# Mutating an antibody Fv against plasmid maintenance system killer protein

The starting design is an antibody Fv whose heavy and light chains both rest against a largely helical face of its target, plasmid maintenance system killer protein.

Target: MIASFGDKATRDVFDGTDSKEARSIPKELWRVAHRKLDMLDAARDLMDLRAPPSNHLEKLKGDSAGFWSIRVNEQYRVIFRFANGNADEVRIVDYH

Starting design: VH: QVQLQESGPGLVKPSQTLSLTCSFSGFSIDEDFQLNGWIRQPSGKGLEWLAYIDSDDEKTYNPSLKSRLTISKDTSKNQVSLKITSVTAADTAVYFCAREDYTPIAYWGQGTLVTVSS VL: DIQMTQSTSSLSASVGDRVTITCRASQRVGIWFAWYQQKPGKAVKLLIYYASSLKSGVPSRFSGSGSGTDYTLTISSLQQEDFATYFCQQSKKNPPTFGQGTKLEIK

All structures and effects on binding here are computed, not measured. H: and L: mark the binder's heavy and light chains, target residues have no prefix, and numbering runs sequentially along each chain.

The heavy chain covers R31, V32 and R35 and reaches P52 to S54. The light chain lies against K27, W30, R31, H34 and the stretch around G16.

1. Might H:F33H + H:E58Q + H:Y102S weaken binding? H:F33 touches V32, K36, V72 and N73 and bonds to R35 through its backbone, while H:E58 meets P52 and H:Y102 meets V32. No, binding is predicted to improve, and all three mutations are carried forward. H:H33 keeps V32 and R35 and hydrogen-bonds to the V72 backbone, H:Q58 stays on P52, and H:S102 meets E28. No single mutation can be credited.

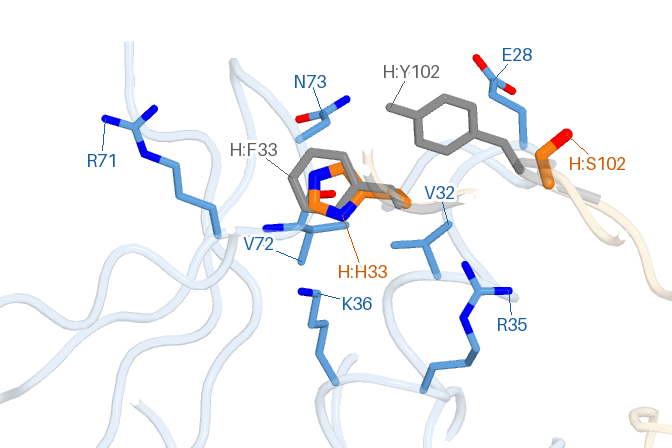
H:F33H and H:Y102S near E28, V32, R35 and V72, with old side chains gray, new ones orange and target residues blue. Dashes in these pictures mark polar contacts in a single prediction; some don't hold up in repeat predictions, and the text doesn't count them.

2. How does H:D32H + L:R28Y + L:W32S affect binding? H:D32 has no lasting contact, L:R28 hydrogen-bonds to D15 and T17, and L:W32 nestles among V13, G16, W30, R31 and H34. Predicted binding becomes far less favourable, and the mutations are dropped. The binder cannot be placed reliably, so loss of the broad tryptophan ring is only a plausible cause.

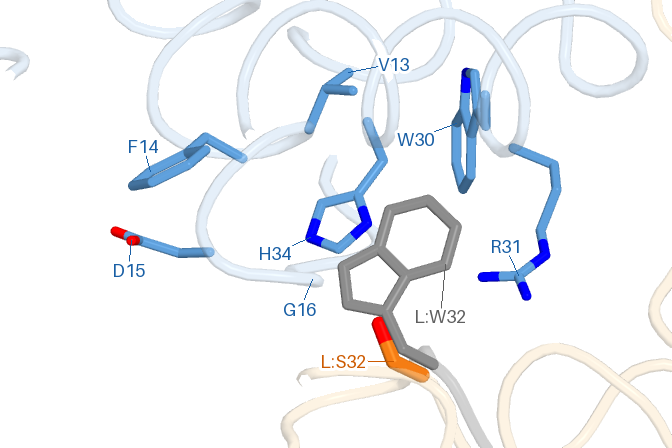
L:W32S beside V13, G16, W30, R31 and H34.

3. Is there any benefit from L:Y50L + L:S91D + L:K92E? L:Y50 lies against W30 and bonds to the K27 and R31 backbones, L:S91 bonds to R31, and L:K92 grazes D15, H34 and D38. None: the set is a predicted liability and is discarded. L:D91 forms a salt bridge with R31 and L:E92 stays peripheral. L:L50 touches K27 and W30 without tyrosine's hydrogen bonds, a loss that may outweigh the new bridge.

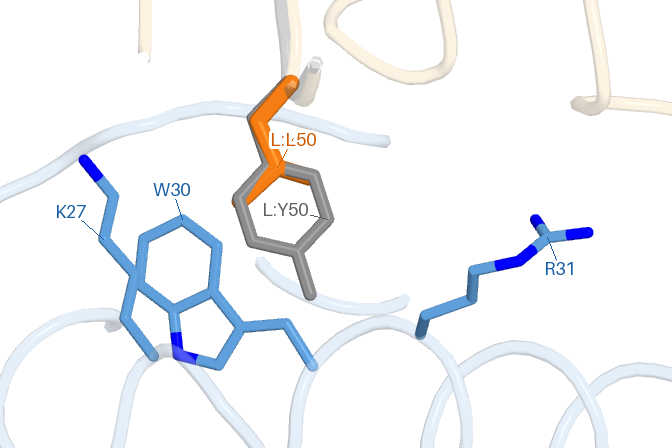
L:Y50L beside K27, W30 and R31.

4. Would a colleague be justified in expecting poorer binding from L:I31Y + L:W32K + L:S53D? L:I31 touches G16 and W30, L:W32 spans the patch between V13 and H34, and L:S53 brushes K27. Yes, modelled binding is weaker, so the best design so far stands. L:Y31 reaches T17 and D18, L:K32 hydrogen-bonds to V13, F14 and H34, and L:D53 pairs with K27. Lysine gives up the packing against W30 and R31, however, and H:E100 loses its bridge to R35, probably outweighing those gains.

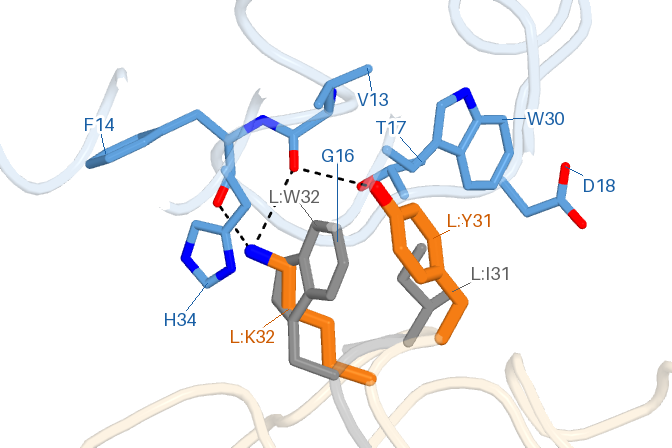
L:W32K and L:I31Y near V13, G16, T17, W30 and H34.

5. Is H:P104G worth making for tighter binding? The proline, in CDR-H3, has no persistent target contact. Likely so: predicted binding improves, and the mutation is kept. Glycine only skims R31, but L:S91 and the backbones of H:S102 and H:T103 gain hydrogen bonds to it, while H:D56 loses some contact with P53 and S54. A more flexible loop may settle better around the arginine.

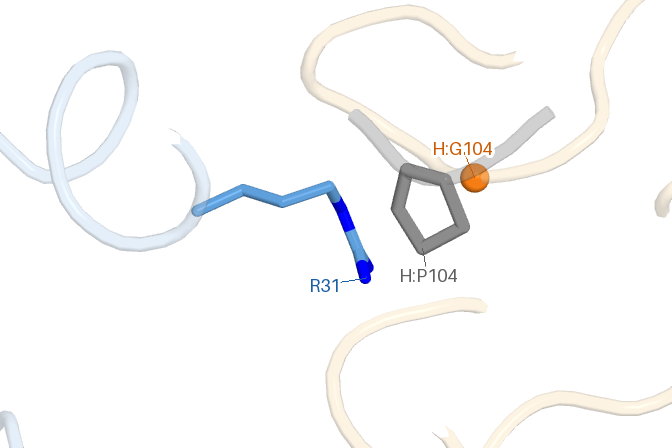
H:P104G beside R31.

6. Might H:Q58H, replacing a CDR-H2 glutamine that rests on P52, bind more poorly? No, binding is expected to be similar, and glutamine stays. Histidine makes the same contact, suggesting a tolerant position.

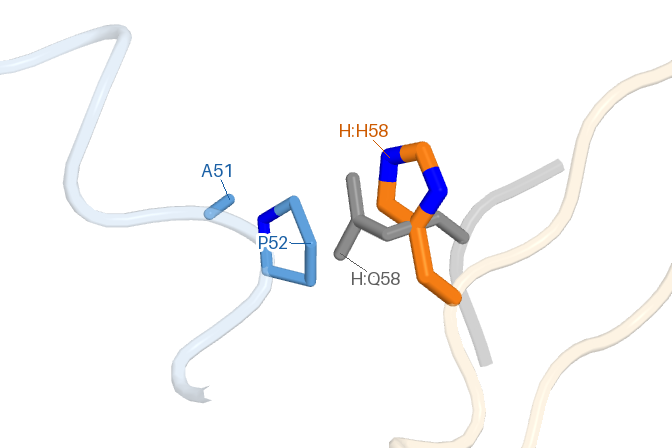
H:Q58H beside A51 and P52.

7. What happens to binding with H:G104I + L:G30D + L:K92P? H:G104 skims R31, L:G30 brushes D15 and G16, and the L:K92 backbone bonds to H34. Computed favourability falls sharply, and the set is dropped. No dependable structure emerges to explain why. Proline might disrupt the backbone bond, isoleucine might crowd CDR-H3, or aspartate might repel D15.

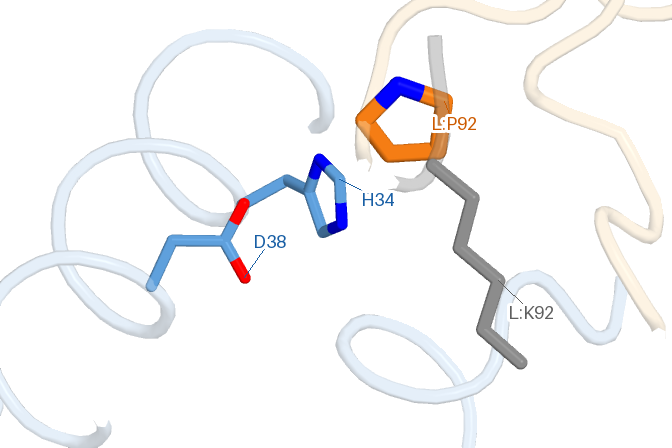
L:K92P near H34 and D38, with the variant laid onto the earlier design's pose.

8. Does any benefit come from H:L35D, where leucine lies against R35? None: it is a large predicted liability, and leucine stays. Aspartate forms a salt bridge with R35, but H:E100 switches from R35 to R31, and the backbone bonds from H:H33 to R35 and H:S102 to R31 disappear. The added charge seems to upset an existing network around both arginines.

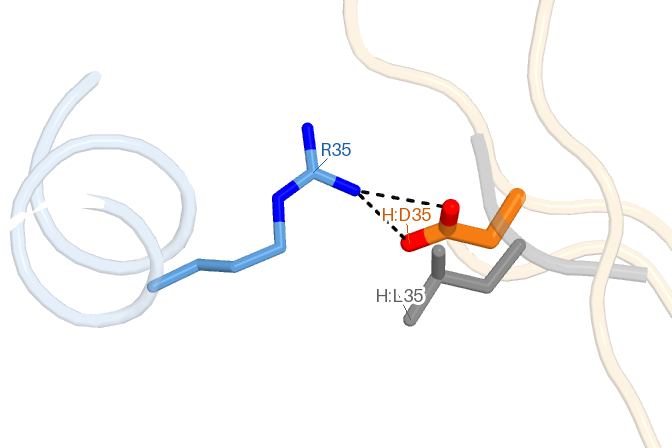
H:L35D beside R35.

9. Is it true that H:D56W + L:G30R + L:W32F binds more poorly than the best design so far? H:D56 touches P52 and bonds to S54, L:G30 grazes D15 and G16, and L:W32 contacts G16, W30, R31 and H34. Yes, predicted binding is far weaker, and nothing is kept. H:W56 meets P53 and S54 without the hydrogen bond, L:R30 bonds to T17, and L:R28 loses D15. L:F32 misses W30 and R31, hinting that a smaller ring is insufficient, though the other mutations may share the blame.

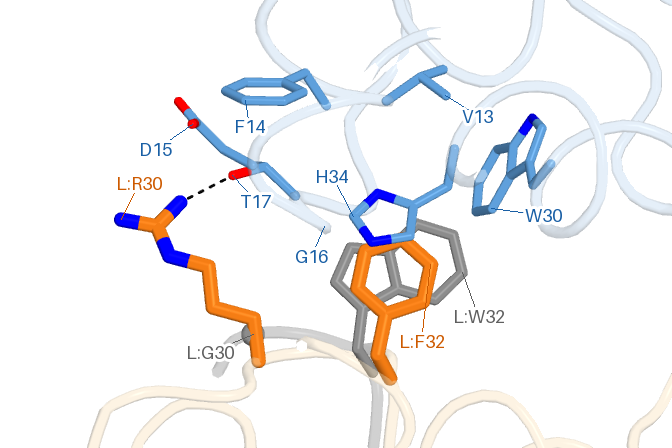
L:W32F and L:G30R near G16, T17, W30 and H34.

10. Is L:I31L worth synthesizing for tighter binding? This CDR-L1 isoleucine touches G16 and W30 and shares a backbone hydrogen bond with G16. Probably not: modelled binding is about the same, and isoleucine stays. Leucine also reaches T17 and D18, so extra contact need not bring a gain.

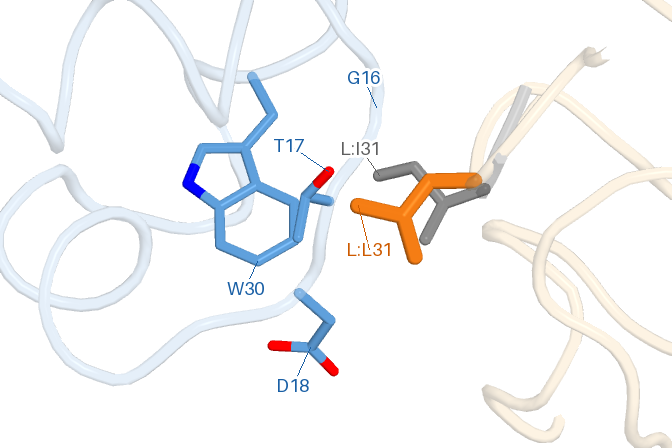
L:I31L beside G16, T17, D18 and W30.

11. Might H:H33W + L:R28Q + L:W32I weaken binding? H:H33 contacts V32 and R35, L:R28 bonds to D15 and T17, and L:W32 sits among G16, W30, R31 and H34. Yes, much poorer binding is expected, and the set is discarded. The placement is too uncertain to interpret, although replacing L:W32 again accompanies a decline.

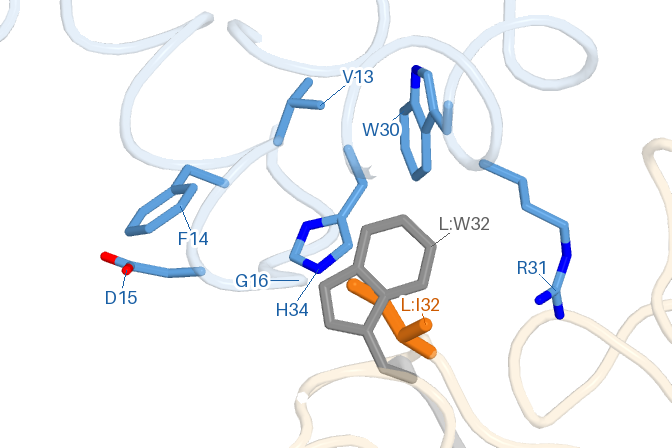
L:W32I near G16, W30, R31 and H34.

12. How does binding respond to H:D56H + H:S102V + L:R28N? H:D56 meets P52 and S54, the H:S102 backbone bonds to R31, and L:R28 holds D15 and T17. Predicted favourability goes down, so these are dropped. H:V102 keeps its backbone bond, but H:H56 touches P53 and S54 without hydrogen bonding, and the shorter L:N28 makes no lasting contact. The lost polar bonds are a likely cost.

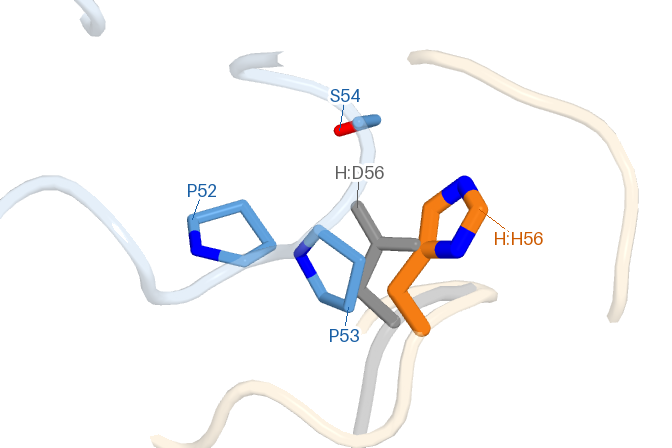
H:D56H beside P52, P53 and S54.

13. Is anything gained from H:H33A + H:Q58V + H:T103E? H:H33 contacts V32 and R35, H:Q58 rests on P52, and the H:T103 backbone bonds to R31. Neither benefit nor harm is predicted, and the best design so far stands. Alanine loses V32, but valine retains P52 and the backbone bonds to both arginines survive, which may explain the tolerance.

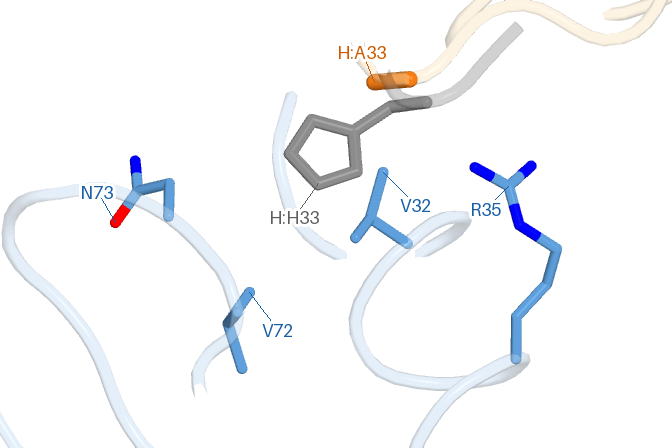
H:H33A near V32, R35, V72 and N73.

14. Would a colleague be justified in expecting poorer binding from L:I31F, at the isoleucine touching G16 and W30? No, predicted binding is far stronger, and the mutation is kept. Phenylalanine adds T17 and D18, as leucine does, so those contacts alone do not explain the gain. Its neighbour L:W32 trades G16 for packing against V13 and hydrogen bonds to the V13 and F14 backbones. The flat ring may help seat that tryptophan.

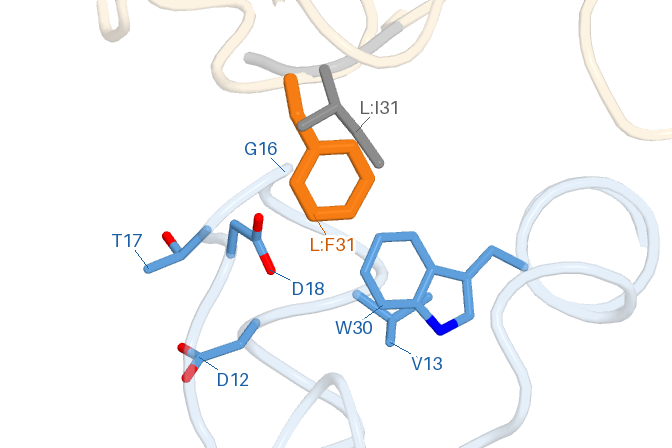
L:I31F among V13, G16, T17, D18 and W30.

15. Is L:K92F worth making for tighter binding? This CDR-L3 lysine touches D15 and hydrogen-bonds to F14 and H34. Probably not: computed binding looks unchanged, and lysine stays. Phenylalanine keeps D15 and the backbone bond to H34, suggesting that the F14 bond is dispensable.

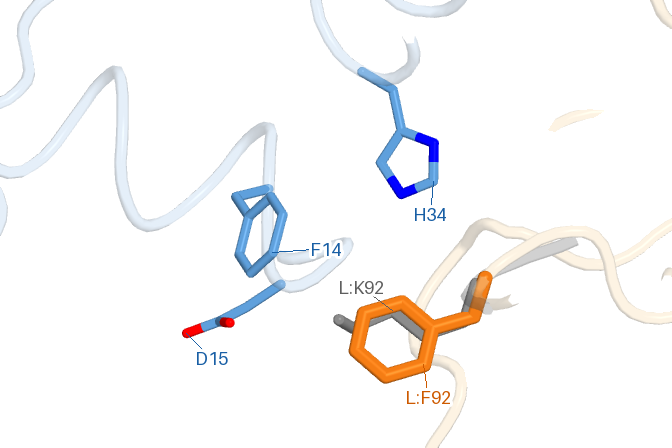
L:K92F beside F14, D15 and H34.

The best design overall carries H:F33H + H:E58Q + H:Y102S + H:P104G + L:I31F. Its interface is modelled with confidence, and it is predicted to bind far better than the start.

Final design: VH: QVQLQESGPGLVKPSQTLSLTCSFSGFSIDEDHQLNGWIRQPSGKGLEWLAYIDSDDQKTYNPSLKSRLTISKDTSKNQVSLKITSVTAADTAVYFCAREDSTGIAYWGQGTLVTVSS VL: DIQMTQSTSSLSASVGDRVTITCRASQRVGFWFAWYQQKPGKAVKLLIYYASSLKSGVPSRFSGSGSGTDYTLTISSLQQEDFATYFCQQSKKNPPTFGQGTKLEIK

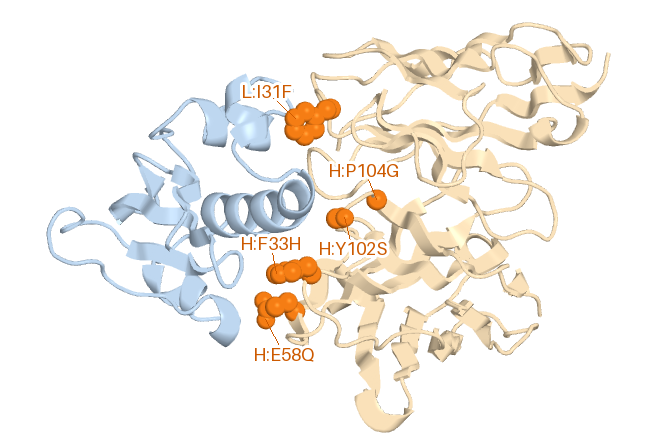
The final complex, with the target pale blue, the binder pale orange and side chains that differ from the start as orange spheres.

Against this target, the predictions favor an aromatic pair in CDR-L1: phenylalanine at L:31 against G16 to D18 and W30, and tryptophan at L:32 among V13, W30, R31 and H34. They also favor glycine at H:104, with the neighbouring backbone bonding to R31, and leucine at H:35, with H:E100 supplying the charge that pairs with R35. The hydrogen-bonding side chains L:R28, L:Y50 and H:D56 look worth keeping, although they, like L:W32, are changed only in combinations. H:58 and H:103 appear tolerant, as does H:33 of alanine and L:92 of phenylalanine. The predictions argue against shrinking L:W32, placing aspartate at H:35, or trading established packing and backbone bonds for a new salt bridge.